The binder covered a surface of strands, loops and short helical stretches on a DUF861 domain-containing protein from Alphaproteobacteria, where aromatic rings and prolines lay alongside charged side chains. Every structure and change in binding described here was predicted, not measured.

Target sequence: MSTKPVIFSKPDVELSPSPITPQWIIEGKPNARNKILSQSEDQTACTIVWDCTGGKFNWYYDFDETVHFIEGSVTIEDGHSPARTLGPGDVIFFPAGSHAVWTVHGYIRKVAFCRKVLPAPIGTLIKGLRAVKHRLSPPKGEDSLMGAN

Starting nanobody (VHH), the first lead: QVQLVESGGGLVQTGDSLRLSCAASGRTFSIFAMGWFRQAPGKERELVAAIQYRSKFPYYADFAKGRFTISRDNAKNMLYLRMSSLKPEDTAVYYCAAQVTMIQSILEENFDYWGQGTQVTVSS

Computed backbone of the complex, before any changes:
Amino acid sequence: MSTKPVIFSKPDVELSPSPITPQWIIEGKPNARNKILSQSEDQTACTIVWDCTGGKFNWYYDFDETVHFIEGSVTIEDGHSPARTLGPGDVIFFPAGSHAVWTVHGYIRKVAFCRKVLPAPIGTLIKGLRAVKHRLSPPKGEDSLMGAN
Amino acid sequence: QVQLVESGGGLVQTGDSLRLSCAASGRTFSIFAMGWFRQAPGKERELVAAIQYRSKFPYYADFAKGRFTISRDNAKNMLYLRMSSLKPEDTAVYYCAAQVTMIQSILEENFDYWGQGTQVTVSS
């Protein structure tokens, strides 16, 4: 059986329009673009490049998203921690179901890893099985959430 | 491979309400977002409403705000559009569409699968 090819991609690819939901925009006219670099065979995960011009907007996360910023500057507010201004080299994780306010300072570009979270009944079962296993095992000092990904 | 089948269209009078349904089948676990589009004769197809899997903040076109409600039942793989206060200008073929590509944008080109449409006709 032959192996599947490794997919190589660079983050400097040409991007296509990906307008932000108009109802999410708070200030300005942020213009967003994206490109799918790769996608898992079952379409539950992907790697994207995304950029956006200056503006302020809400973002509501339907899936887990890990972001690596590669250019520009943005301030992120999630209502739980103090606002953070992020730029090249910074990494942030947005869990599915989270909300963030983005303030893009002129321009931002990111690589993101996106993963669909299992449907609630399946995810709850997985969490329950892990919780039972923890109660039957000696304490380890670490809490694991298998379905969080 | 996602298949979409709309139902619930028909002939109604100005001011009536109507509920459209869309049944999704096939690889439905891969669906990220769903939406309703409409196309009147001689006009370009336009987005009516769209909703993501977690569905807290659906998008509505300006003409739909306050009159139309989109909802989805992920357990049944159903999408709905409740339309109220219907006007003759709402007359169109209404299409169900699904997005499996995880791009959080509601552009028509991001919707990968389409139903065959259901006719809604609103008489004056």

Residues were numbered sequentially along each chain, not by an antibody scheme, and all changes were to the binder.

The first design combined p.Arg27Gln and p.Phe32Glu in CDR1 with p.Val100Ile in CDR3. Arg27 had grazed target Glu41 and Asp42, Phe32 had rested on target Asp62 and Phe63, and Val100 on target Gln43. The predicted effect on binding was strongly unfavorable. No reliable pose emerged. Glu32 may have repelled target Asp62, although its effect was not isolated.

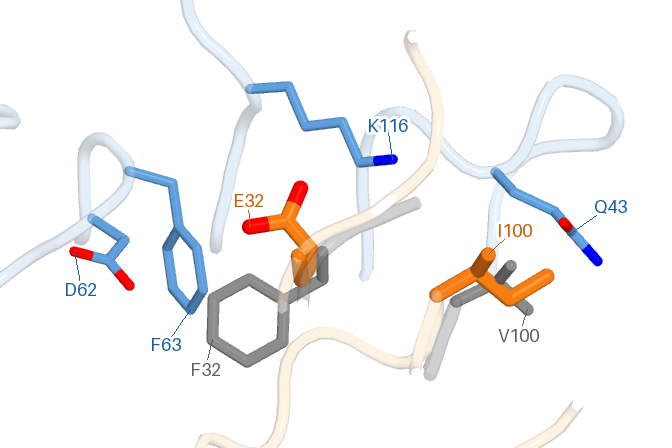
The p.Phe32Glu and p.Val100Ile sites, with old side chains gray, new ones orange, and target Gln43, Asp62, Phe63 and Lys116 blue. Dashes in these pictures mark polar contacts in a single prediction; some don't hold up in repeat predictions, and the text doesn't count them.

The next design made only p.Val100Asp, replacing the valine against target Gln43. Predicted binding stayed about level, and the lead stood. Asp100 only brushed target Gln39 and Gln43, while contacts gained and lost elsewhere may have balanced out.

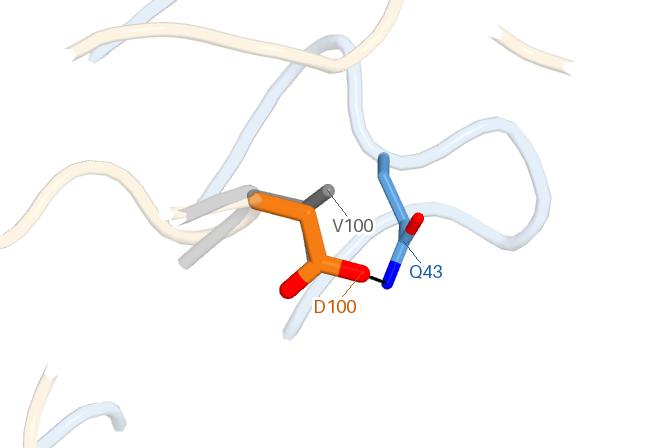
The p.Val100Asp site beside target Gln43.

Another design joined p.Tyr53Lys and p.Tyr59Asn in CDR2 to p.Leu107Phe in CDR3. The Tyr53 backbone had hydrogen-bonded to target Asp62, Tyr59 had covered target Thr21, Pro22 and Gln23, and Leu107 had met target Pro17 and Pro19. Modelled affinity was severely compromised. The binder could not be placed with confidence, perhaps because its fit against the target prolines was disturbed.

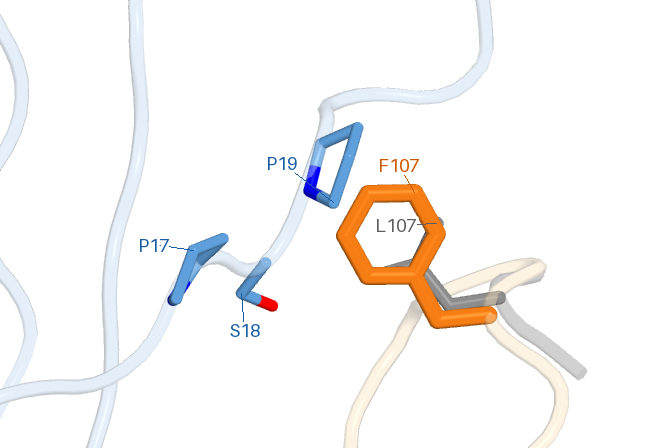
The p.Leu107Phe site with target Pro17, Ser18 and Pro19.

In CDR3, p.Ile106Leu moved the branch point of a side chain that had leaned on target Pro22. It was predicted to benefit binding, and this design became the current lead. Leu106 made only glancing contact with target Pro19 and Thr21, so the contacts did not explain the gain.

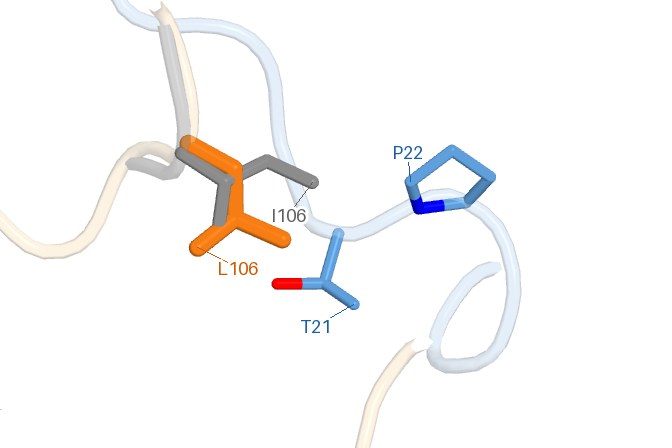
The p.Ile106Leu site with target Thr21 and Pro22.

Onto that lead went p.Arg27Ser, p.Phe57Tyr and p.Ser105Met. Arg27 had skimmed target Asp42, and Phe57 in CDR2 had lain against target Tyr60. Ser105 in CDR3 had touched target Ser18 and hydrogen-bonded to the backbone of target Pro19. According to the prediction, this variant bound worse than the current lead. Tyr57 kept its partner, but Ser27 and Met105 found no stable one. Losing the serine's hydrogen bond was a plausible, unisolated cause.

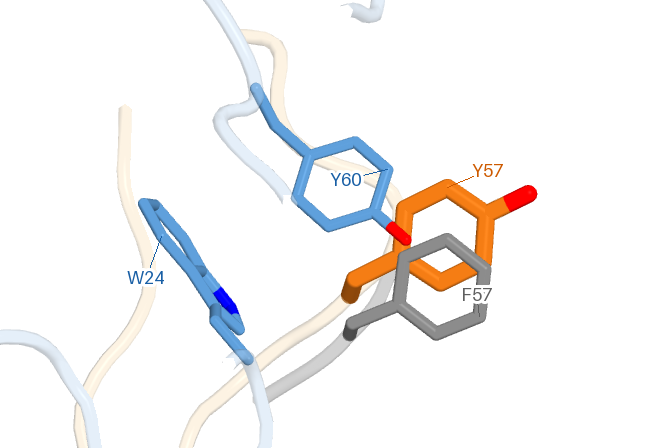
The p.Phe57Tyr site with target Trp24 and Tyr60.

Next, p.Val100Asp was applied to the current lead, where Val100 touched target Gln43 and its backbone hydrogen-bonded to target Lys116. It produced essentially no net change in computed binding and was not kept. Asp100 formed a salt bridge with that lysine, which may only have repaid the cost of losing the earlier contacts and stripping water from the charges.

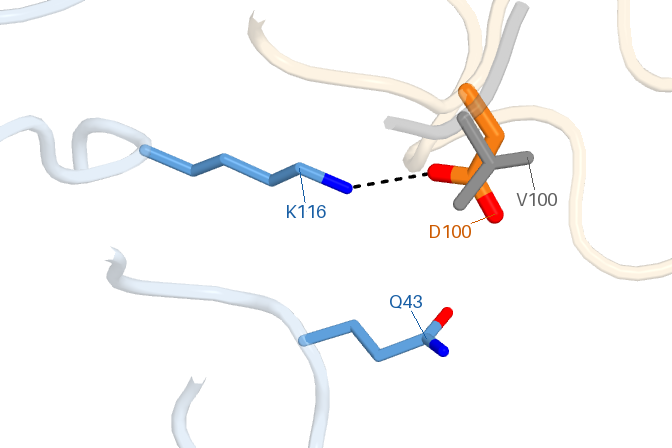
The p.Val100Asp site with target Gln43 and Lys116.

In CDR2, p.Gln52Asp replaced a neutral amide that had rested against target Asp62. The modelled effect on binding was highly unfavorable. No dependable pose was found, and repulsion between neighboring carboxylates was the likely reason.

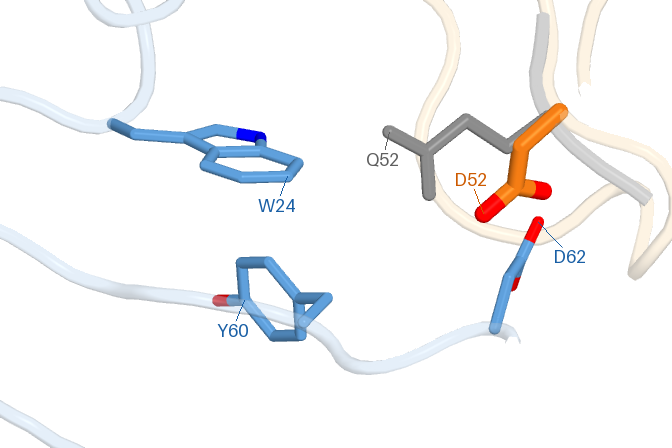
The p.Gln52Asp variant laid onto the earlier pose, with target Trp24, Tyr60 and Asp62.

The change p.Arg27Glu reversed the charge of a CDR1 residue that had just reached target Asp42. Predicted binding moved neither clearly up nor down, and the lead was retained. Glu27 had no lasting target contact, suggesting that this position contributed little.

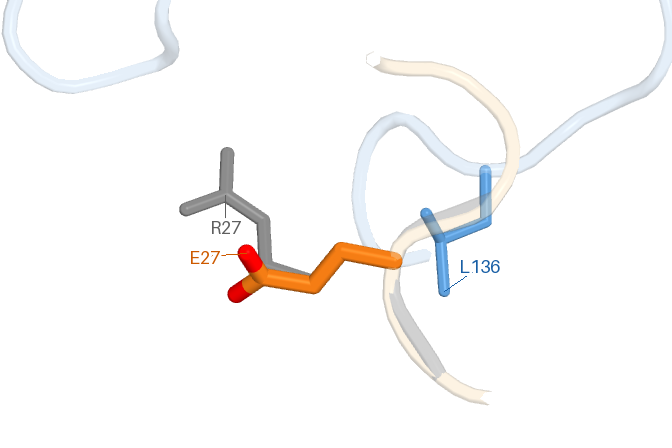
The p.Arg27Glu site with target Leu136, the old binder laid onto the new pose.

In CDR3, p.Gln104Asn shortened a side chain that had lain against target Trp59 and Phe63. Expected affinity was compromised. Asn104 touched target Trp24 and Trp59 and hydrogen-bonded to the backbone of target Tyr60, while binder Arg54 lost target Ala96. The new bond apparently did not make up for the lost reach to target Phe63.

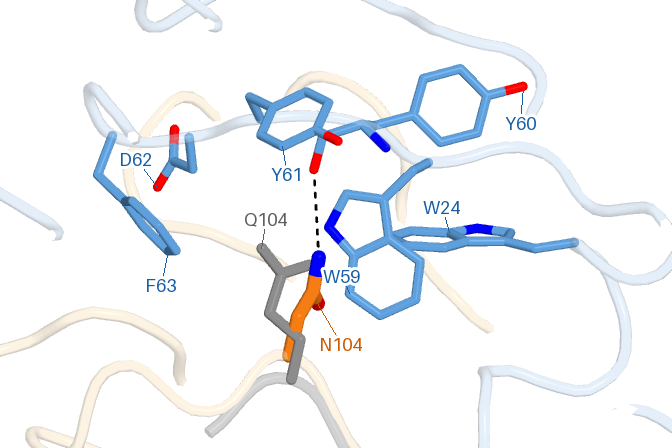
The p.Gln104Asn site among target Trp24, Trp59, Tyr60 and Phe63.

A further CDR3 design combined p.Met102Glu, p.Gln104Val and p.Leu107Tyr. Met102 had nestled among target Ala45, Cys46, Phe63, Cys114 and Lys116. Gln104 had met target Trp59 and Phe63, and Leu107 target Pro17 and Pro19. The set was predicted to be very detrimental to binding. It yielded no trustworthy pose. Placing a charge in the methionine's largely nonpolar pocket was probably costly, though either other change could have contributed.

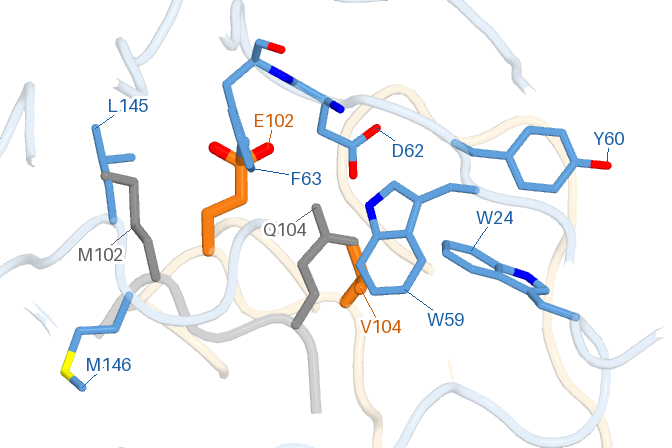
The p.Met102Glu and p.Gln104Val sites with target Trp59, Asp62 and Phe63.

Then came p.Ile31Leu, p.Tyr53Leu and p.Leu107Phe. Ile31 in CDR1 had brushed target Lys116, the Tyr53 backbone had bonded to target Asp62, and Leu107 had covered target Pro17 and Pro19. In the prediction, this variant bound far worse than the current lead. Its placement was unresolved. An aromatic ring at binder position 107 may have been too bulky, but it was never tested alone.

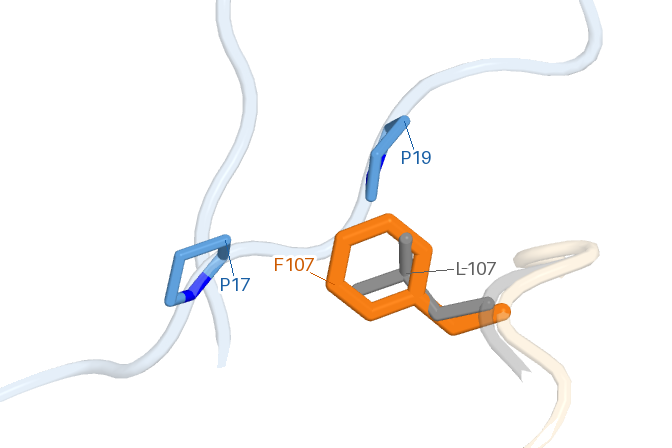
The p.Leu107Phe site with target Pro17 and Pro19.

On its own, p.Val100Ile enlarged the residue that touched target Gln43 and bonded through its backbone to target Lys116. It produced a loss in predicted binding. Ile100 preserved both interactions, leaving the loss unexplained by contacts.

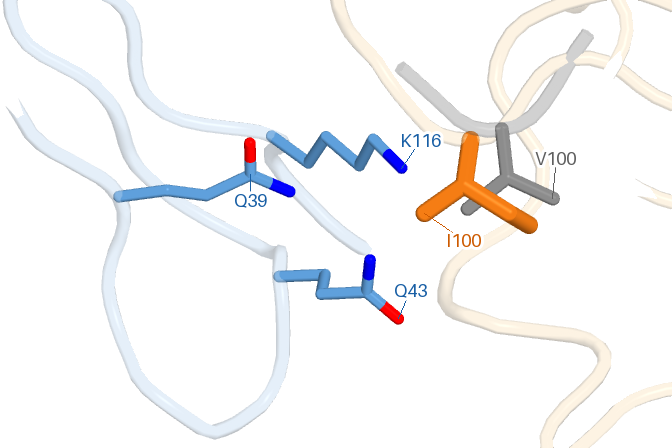
The p.Val100Ile site with target Gln39, Gln43 and Lys116.

In CDR1, p.Phe32Asn put a small amide in place of the ring against target Asp62 and Phe63. The computed effect on binding was favorable, and the change joined p.Ile106Leu in the current lead. Asn32 still touched target Phe63 and added a hydrogen bond to target Lys116, as did the backbone of binder Phe29. A neutral polar group probably suited this spot between opposite target charges.

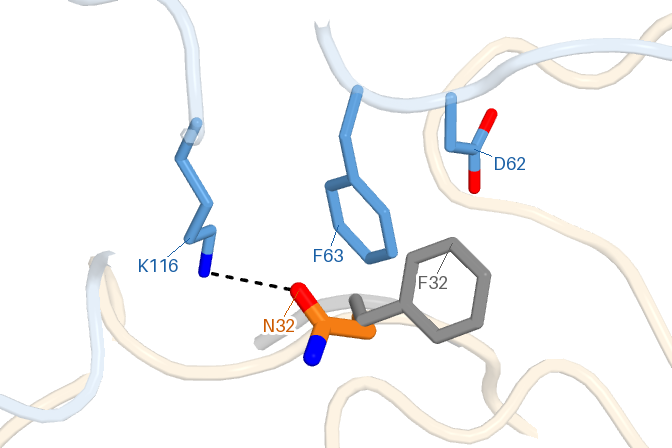
The p.Phe32Asn site with target Asp62, Phe63 and Lys116.

In CDR2, p.Phe57Pro replaced the aromatic ring resting on target Tyr60. Predicted binding went down. Pro57 still met that tyrosine, but binder Gln52 lost its hydrogen bond to the target Tyr60 backbone and its contact with target Asp62, and binder Gln104 left target Phe63. Proline's constrained backbone may have shifted the loop.

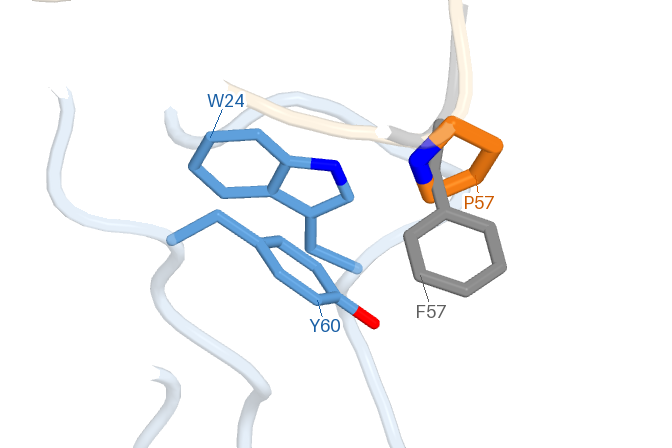
The p.Phe57Pro site with target Trp24 and Tyr60.

The change p.Gln52Gly removed a side chain that had touched target Trp24 and Asp62 and bonded to the target Tyr60 backbone. Modelled affinity was roughly conserved, and the lead stayed unchanged. Gly52 scarcely reached target Asp62, but binder Tyr53 and Gln104 both settled against that aspartate, possibly compensating.

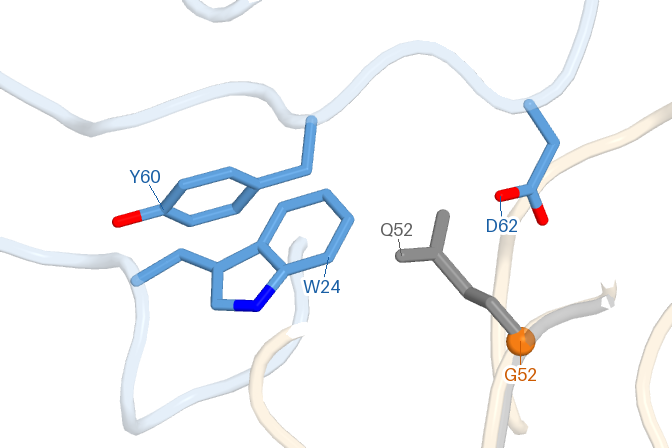
The p.Gln52Gly site with target Trp24, Tyr60 and Asp62.

Another design carried p.Gln52Arg, p.Tyr53Asn and p.Leu107Glu. Gln52 had engaged target Trp24, Tyr60 and Asp62, the Tyr53 backbone target Asp62, and Leu107 target Pro17 and Pro19. Together they were predicted to be highly detrimental to binding. Arg52 retained only target Asp62, Asn53 grazed target Lys116, and Glu107 kept only target Pro19. The backbones of binder residues 53 and 54 both lost their bonds to target Asp62, a likely cost that could not be assigned to any one change.

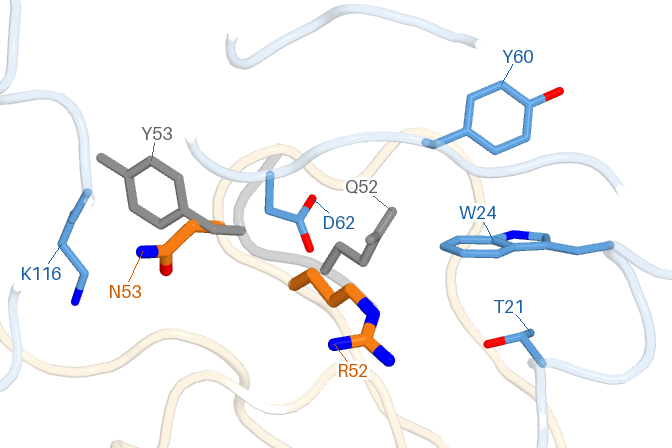
The p.Gln52Arg and p.Tyr53Asn sites with target Trp24, Tyr60, Asp62 and Lys116.

A CDR2 design brought together p.Gln52Gly, p.Lys56Pro and p.Phe57Pro. Gln52 had contacted target Trp24, Tyr60 and Asp62, Lys56 had skimmed target Tyr60 and Gly97, and Phe57 had rested on target Tyr60. The variant was predicted to bind better than the current lead and replaced it. Both prolines lay against target Tyr60, Pro56 also met target Trp24, and the Pro57 backbone hydrogen-bonded to that tryptophan. Gly52 only brushed target Asp62. Its flexibility may have let the loop accommodate the prolines, although p.Lys56Pro was never isolated and the gain belonged to the combination.

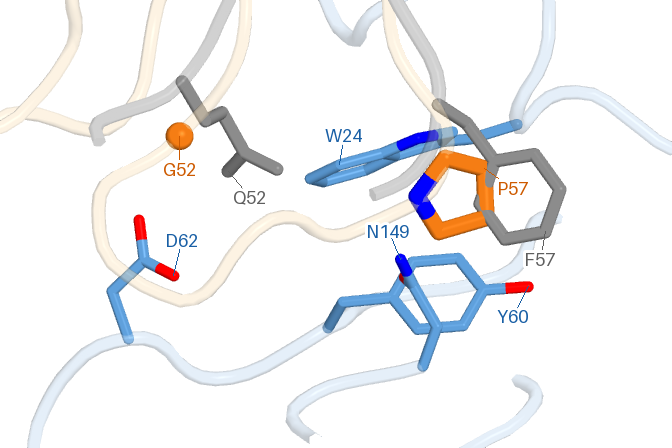
The p.Phe57Pro and p.Gln52Gly sites with target Trp24, Tyr60 and Asp62.

This design was the best overall, carrying p.Phe32Asn, p.Gln52Gly, p.Lys56Pro, p.Phe57Pro and p.Ile106Leu. Its interface was modelled with confidence, and its predicted binding was far better than that of the starting nanobody.

Final sequence: QVQLVESGGGLVQTGDSLRLSCAASGRTFSINAMGWFRQAPGKERELVAAIGYRSPPPYYADFAKGRFTISRDNAKNMLYLRMSSLKPEDTAVYYCAAQVTMIQSLLEENFDYWGQGTQVTVSS

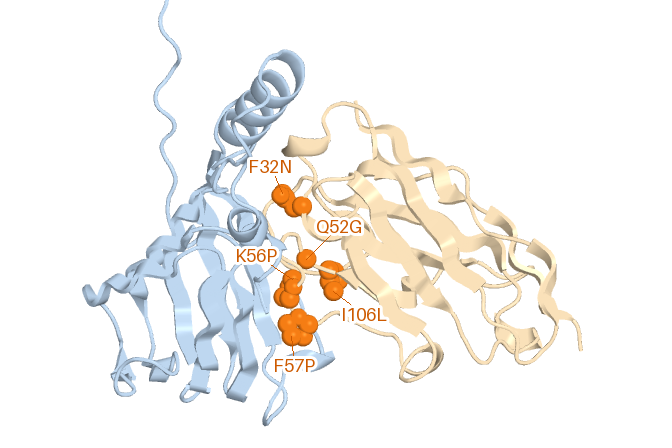
The final complex, with the target pale blue, the binder pale orange, and side chains differing from the start as orange spheres.

The predictions favored a binder that engaged target Asp62 and Lys116 largely through hydrogen bonds from uncharged groups. The backbones of binder Tyr53 and Arg54 held the aspartate, while those of Phe29 and Ile31, with a small amide at position 32, held the lysine. In CDR3, the favored design kept methionine at 102 in a mostly nonpolar pocket, glutamine rather than asparagine at 104, a hydrogen-bonding serine at 105, and leucines at 106 and 107. Against target Trp24 and Tyr60, the predictions favored prolines at binder positions 56 and 57 together with glycine at 52.

They disfavored aspartate at binder position 52, isoleucine at 100 and a lone proline at 57. Glutamate at 32 or 102 and replacements of binder Tyr53 or Leu107 also looked best avoided, although that evidence came only from combined changes.